# Design review: a nanobody against an Acidithiobacillus Cro/Cl family regulator

The surface this nanobody covers is mostly helical: a patch of isoleucine and leucine side chains, bordered by charged residues and a short loop with exposed backbone. It belongs to a Cro/Cl family transcriptional regulator from Acidithiobacillus. All structures and binding effects described here are computed, and none is measured.

Target sequence: MDIRTYAIKHGGFPRIAEILGFNAEFLRQVAKGRRRVSAENAVRIELLTQGTVTRAELRPDIFHPRSPIQGDTSSQTPAAGRESA

Starting nanobody (VHH): QVQLQESGGGLVQAGGSLRLSCAASGRTLIILFTGWFRQAPGKEREFVATINWNGSSIYYTDSVKGRFTISRDNAKNTVYLQMNSLKPDDTAVYYCAAITPVPRDIRSEEEYNYWGQGTQVTVSS

This is the structural model for those sequences.
Amino acid sequence: MDIRTYAIKHGGFPRIAEILGFNAEFLRQVAKGRRRVSAENAVRIELLTQGTVTRAELRPDIFHPRSPIQGDTSSQTPAAGRESA
Amino acid sequence: QVQLQESGGGLVQAGGSLRLSCAASGRTLIILFTGWFRQAPGKEREFVATINWNGSSIYYTDSVKGRFTISRDNAKNTVYLQMNSLKPDDTAVYYCAAITPVPRDIRSEEEYNYWGQGTQVTVSS
């Protein structure tokens, strides 16, 4: 979930900024793509939002989203192990 | 899992001071708020004060404003409640409590996920 949608669901930027310990205008600028949180704070926000706003959403230049296993189980062929038997 | 340990309670004369400590330990969870509740004999547990993880947001119940100060030391993972100008009405068991999810009502005890065992504060007149 992006930070803007999270803010709307949780009472707006002033409220989530107060709760999470950030400046409301800074978070608005982050949502607009004009500012970025530090890598440390991206991890912290992910933890504080219980994974709802992820570090990869906040800092895609540093953190890559996990590739979803979309049918990956069906396309996932384990490499045959080499066994000397 | 977060474990909370209170200390600093005791017996004090009216007008005196005490400082309570709440040390957090255990596996790493980011604690959003750490606060204090108190329960006097025969009364419901009531909110006293709370502070967020970086100290930027602090809340007090009205009856302690100007007398109690909540603070934190992140290097020690400890939250303090400095209680000055104590009154017999402040006599209670004081509980440290912590919230991890974003709360709807920061003053409501139902929002707090982790609790200490309590420390007795007795204010004699």

Numbering runs sequentially along each chain, not by an antibody scheme. Every edit is in the nanobody, and each trial is built on and compared with the parent, the best design up to that point.

## 1. L32A/I106L

L32, in CDR1, rests against the target's I19 and L48, while I106, in CDR3, has no lasting contact with the target. The pair is predicted to bind more weakly than the parent.

The variant has no reliable docked position, so its contacts cannot be read. Shortening a leucine that bridges two hydrophobic residues is the likelier cause, but this trial cannot separate the edits.

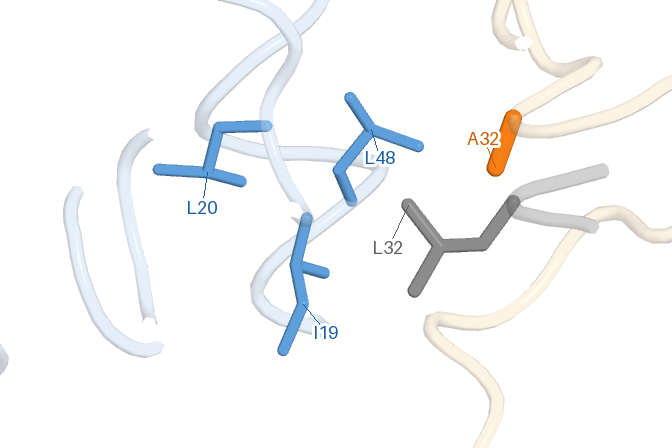
L32A beside the target's I19, L20 and L48, with the old side chain gray, the new one orange and target residues blue. Each close-up shows one of several predicted models, with close polar atoms joined by dashes; some don't hold up in repeat predictions, and the text doesn't count them.

## 2. W53L

W53, in CDR2, hydrogen-bonds to the backbone of the target's L20 and lies against its R44 and L48. With leucine there, computed binding goes down.

No dependable arrangement of the complex emerges. Leucine is still hydrophobic, but it lacks both the broad ring and the NH donor of tryptophan, and either loss could matter.

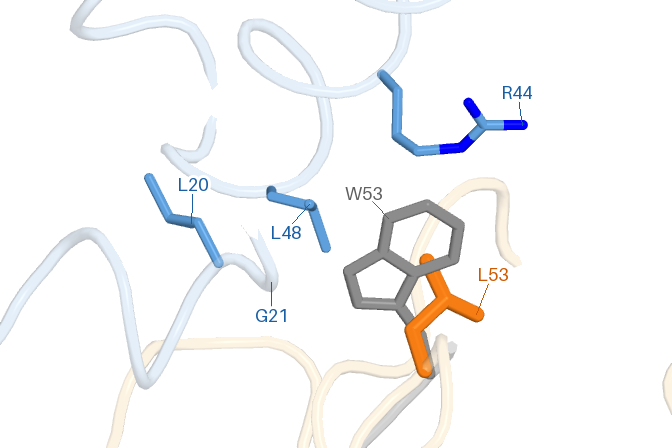
W53L, with the variant laid onto the parent's pose, near the target's L20, G21, R44 and L48.

## 3. L32A

This time the CDR1 leucine that meets the target's I19 and L48 is shortened on its own. The predicted effect is negative.

Again the nanobody cannot be placed with confidence. L32A is therefore enough to cause a loss without I106L, probably because a methyl group cannot fill the space between those target side chains.

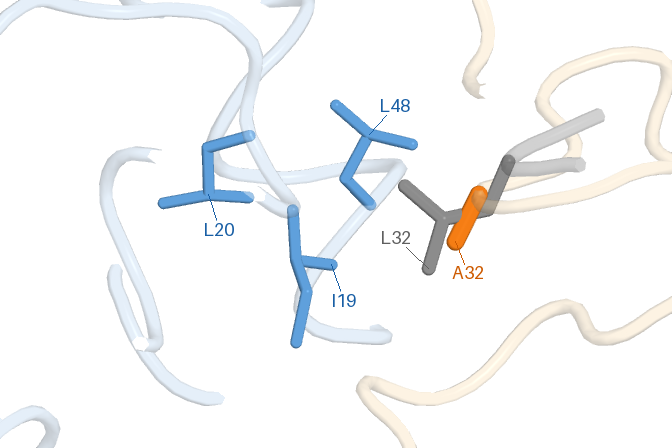
L32A with the target's I19, L20 and L48.

## 4. Y59L/R104T

Y59, in CDR2, hydrogen-bonds to the target's E18, and R104, in CDR3, only grazes the target's R15. Predicted affinity is lower for the double edit.

The binding mode becomes uncertain. Leucine cannot donate a side-chain hydrogen bond to glutamate, which may contribute, though the change at 104 could also be responsible.

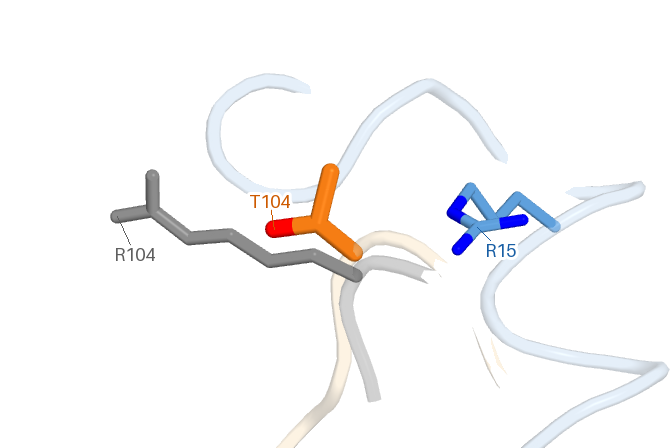
R104T next to the target's R15.

## 5. N52H/R104Q

N52, in CDR2, hydrogen-bonds to the backbone of the target's E18, while R104 sits at the fringe by the target's R15. This variant is inferior by the score.

It yields no trustworthy complex. Histidine can form hydrogen bonds, but its ring may not fit where the small amide meets the backbone. With two edits, that remains a guess.

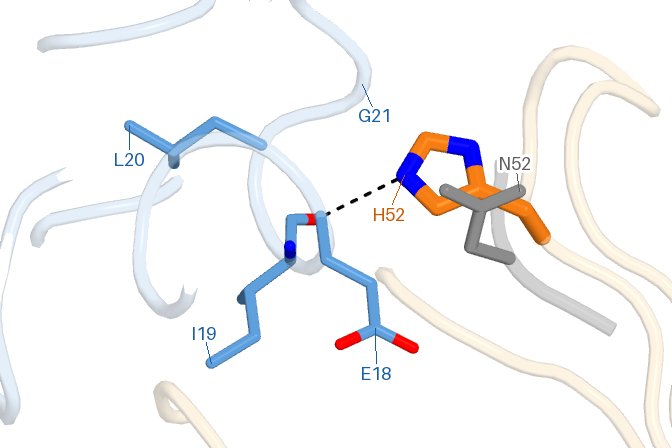
N52H near the target's E18, I19, L20 and G21.

## 6. L29D/T100I

L29, in CDR1, has no persistent target contact, and T100, in CDR3, lightly brushes the target's L48 and Q50. The variant is predicted to bind much more tightly and becomes the parent.

D29 now lies against the target's L47 and I100 against its Q50, while the nanobody's I30 loses its hold on L48. Isoleucine offers more nonpolar surface than threonine, and aspartate may suit a partly exposed site better than leucine. These modest contact changes do not fully explain so large a gain, and neither edit can claim it alone.

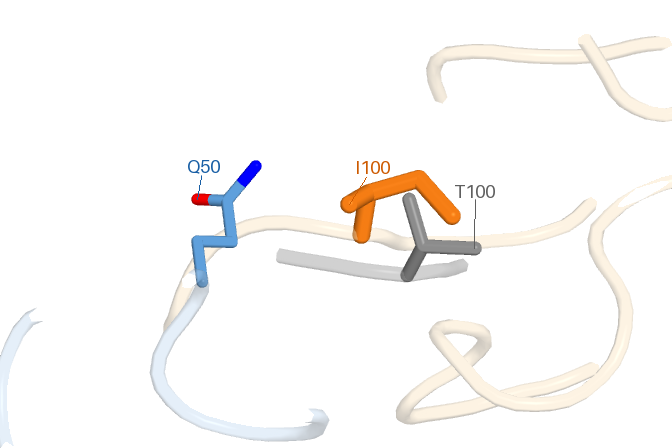
T100I beside the target's Q50.

## 7. E111D

E111, in CDR3, makes no regular contact with the target, and the edit shortens it while keeping its charge. Computed binding goes down.

D111 stays out of the interface too, yet the nanobody's I100 loses contact with the target's Q50, and its V102 with I19. The effect looks indirect, perhaps through a change in how CDR3 is held.

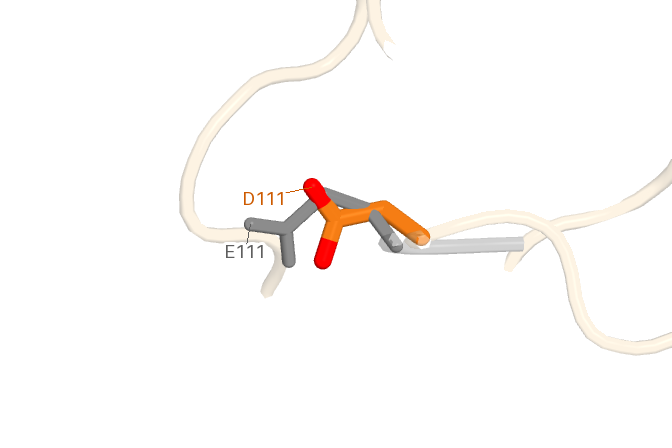
E111D, with no target residue close enough to be drawn.

## 8. S57L

S57, in CDR2, sits against the target's E18 and hydrogen-bonds to its backbone. Predicted affinity is far lower with leucine.

The model settles on no credible pose. Leucine removes the hydroxyl and puts a larger, nonpolar group beside a charged residue, so crowding and lost hydrogen bonding are both plausible causes.

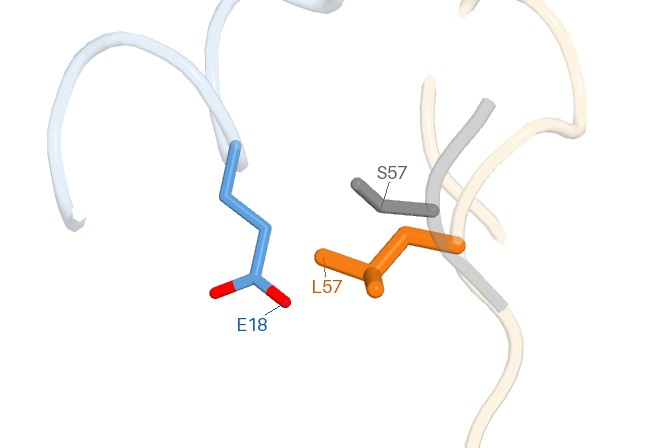
S57L beside the target's E18.

## 9. P101S

P101, in CDR3, makes only glancing contact with the target's Q50. The serine variant is superior by the score and is carried forward.

S101 hydrogen-bonds to Q50, while the neighboring I100 gives up its contact with that residue. Serine brings a hydroxyl and a backbone NH, both absent in proline, so it probably makes a better partner for the glutamine.

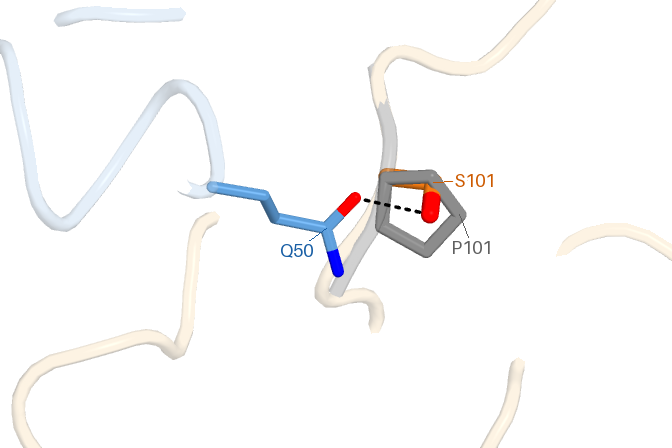
P101S beside the target's Q50.

## 10. W53Q/V102E

W53 links the target's L20 backbone with R44 and L48, and V102, in CDR3, touches the target's H10 and I19. The predicted effect is strongly negative.

No convincing complex remains. Glutamine keeps a donor but loses the aromatic face, and glutamate brings a charge up to the hydrophobic I19. Both could be costly, and their shares are unknown.

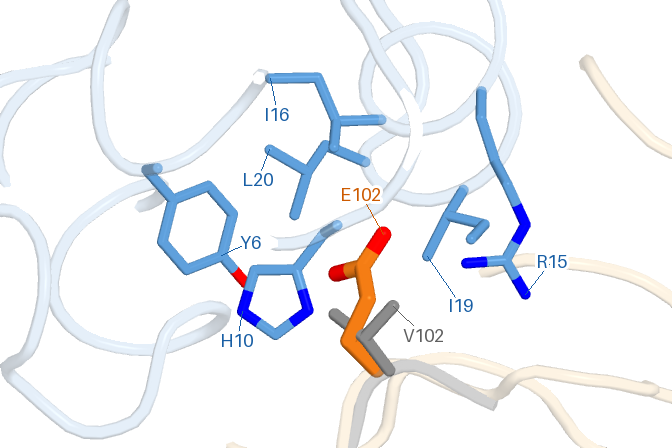
V102E, with the variant laid onto the parent's pose, among the target's Y6, H10, R15, I16, I19 and L20.

## 11. V102F

The valine that touches the target's H10 and I19 is now replaced by phenylalanine. Computed binding goes up, and this design becomes the parent.

F102 keeps those contacts and extends to the target's Y6, R15 and I16. The nanobody's L32 also reaches L20, while its P103 loses a backbone hydrogen bond to R15. The ring appears to fill a recess that valine only partly occupies, and the added packing seems to outweigh the lost bond.

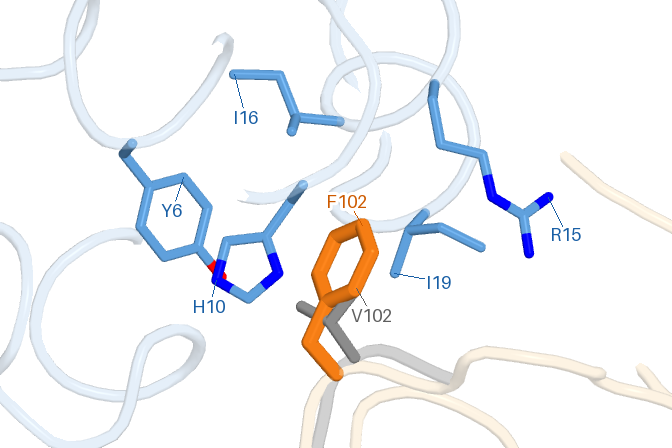
V102F among the target's Y6, H10, R15, I16 and I19.

## 12. I30F/F102L

I30, in CDR1, now only skims the target's L47 and L48, whereas F102 contacts its Y6, H10, R15, I16 and I19. The variant is predicted to bind more weakly.

F30 rests on L47, but L102 reaches only H10 and I19, as valine did. The nanobody's L32 leaves L20, and P103 regains its bond to R15. This reversal of the previous trial's contacts points to the missing ring at 102, although I30F may contribute.

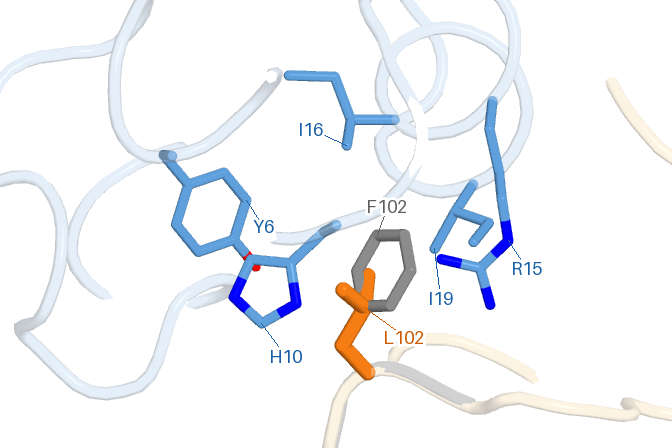
F102L among the target's Y6, H10, R15, I16 and I19.

## 13. I31Y/N52Y

I31, in CDR1, has marginal contact with the target's L48, and N52 bonds to the backbone of its E18. With tyrosine at both, predicted affinity is much lower.

The nanobody has no well-defined placement. Crowding at 52 would fit both this result and the earlier histidine variant, but each includes a second edit.

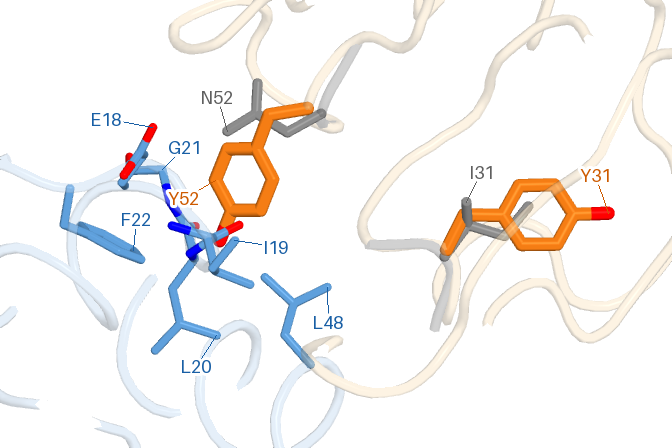
I31Y/N52Y, with the variant laid onto the parent's pose, near the target's E18, I19, L20, G21, F22 and L48.

## 14. F33W

F33, in CDR1, lies against the target's I19. Tryptophan here is inferior by the score.

W33 touches both E18 and I19 and hydrogen-bonds to the I19 backbone. The nanobody's Y59 gains packing with E18, and its P103 and R104 form backbone hydrogen bonds to R15. However, L32 loses I19, and S57 loses its bond to the E18 backbone. The larger ring may displace well-seated neighbors, so added contacts need not mean a better fit.

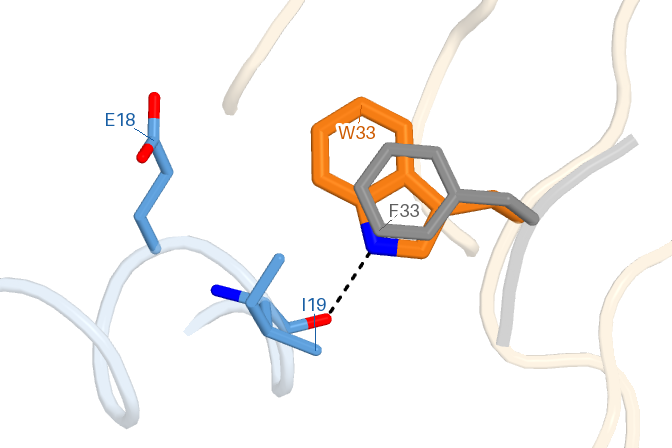
F33W beside the target's E18 and I19.

## 15. F33V/R104P

F33 covers the target's I19, while R104 makes slight contact with the target's R15. Computed binding goes down sharply.

V33 still touches I19, and P104 forms a backbone hydrogen bond to R15. The nanobody's N52 gains a bond to the I19 backbone, W53 leans onto L20, and Y59 onto E18. Meanwhile D29 loses L47, L32 loses L20, and S57 loses its bond to the E18 backbone. The interface seems to shift as a whole, which could reflect the smaller residue at 33, the proline's constraint on CDR3, or both.

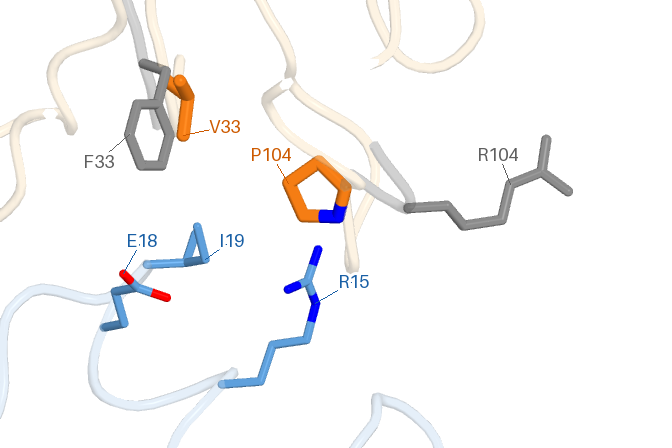
F33V/R104P near the target's R15, E18 and I19.

## 16. N54K/Y59K

In CDR2, N54 hydrogen-bonds to the backbone of the target's G21, and Y59 to its E18. Predicted affinity is about the same with two lysines, and the parent is retained.

K54 simply rests against G21, and K59 hardly reaches E18 despite the opposite charge. The nanobody's S57 moves its hydrogen bond from the E18 backbone to the side chain, W53 gains contact with F22, and P103 bonds to R15. These adjustments may offset the lost bonds.

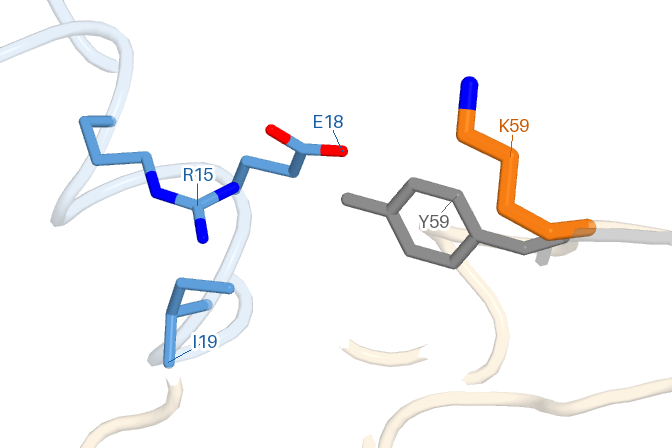
Y59K near the target's R15, E18 and I19.

## 17. N54S

Here the asparagine bonded to the target's G21 backbone is changed alone. The predicted effect is neutral, so the edit is not kept.

S54 touches G21 without the hydrogen bond, and the nanobody's W53 again picks up the target's F22. Since both a long and a short replacement are tolerated, the bond at 54 appears dispensable.

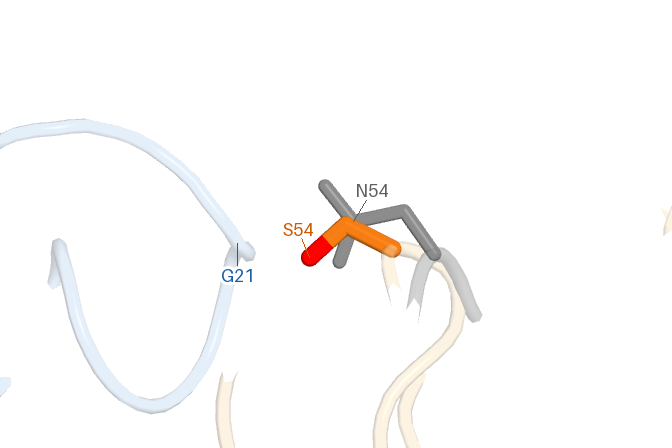
N54S beside the target's G21.

## 18. I30V

I30 is only loosely in touch with the target's L47 and L48. Trimming it to valine leaves computed binding essentially unchanged, and the parent stands.

V30 settles against L47, and the nanobody's P103 recovers its backbone bond to R15. That bond also appears in designs predicted to be weaker, so it is a poor guide to the outcome.

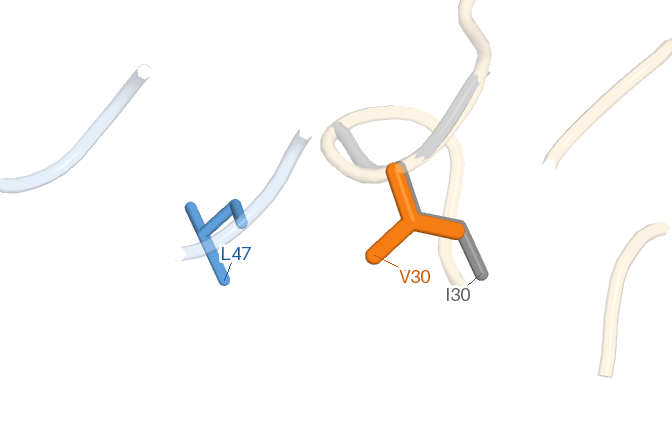
I30V beside the target's L47.

## The resulting design

The best design is the one from trial 11, which carries L29D/T100I/P101S/V102F. It is predicted to bind much more tightly than the starting nanobody, and its interface is modelled with confidence.

Final sequence: QVQLQESGGGLVQAGGSLRLSCAASGRTDIILFTGWFRQAPGKEREFVATINWNGSSIYYTDSVKGRFTISRDNAKNTVYLQMNSLKPDDTAVYYCAAIISFPRDIRSEEEYNYWGQGTQVTVSS

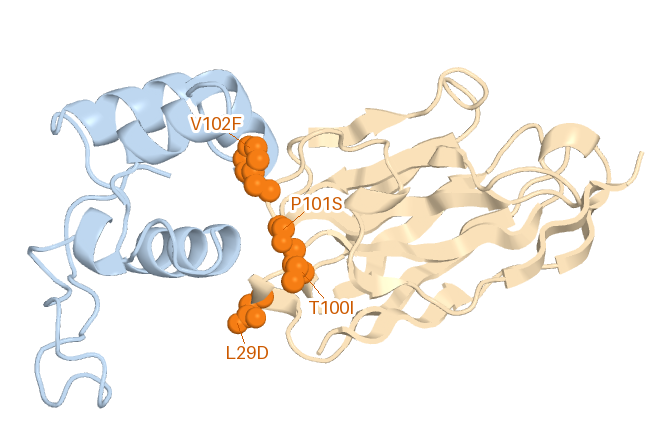
The whole final complex, with the target pale blue, the nanobody pale orange and the side chains that differ from the start as orange spheres.

## What this target wants from a binder

The predictions favor close hydrophobic cover of the target's I19, L20 and L48. On the nanobody, that means leucine at 32, phenylalanine at 33 with P103 also against I19, and tryptophan at 53 to span R44 and L48 while bonding to the L20 backbone. Phenylalanine at 102 extends this cover to the target's Y6, H10, R15 and I16.

Around that core, they favor small polar side chains: serine at 57 for the target's E18, serine at 101 for its Q50 and, less certainly, asparagine at 52 for the E18 backbone. D29 and I100 are best kept together, since their large predicted gain is only seen as a pair. Position 54 tolerates serine, position 30 tolerates valine, and Y59 can give way to lysine, at least alongside K54.

The predictions argue against shrinking L32 or W53, enlarging F33 to tryptophan, and placing leucine at 57. Paired edits also cast doubt on rings at 52, valine at 33, and glutamate or leucine at 102. Even residues away from the interface need care, since the conservative E111D lowers predicted affinity without touching the target.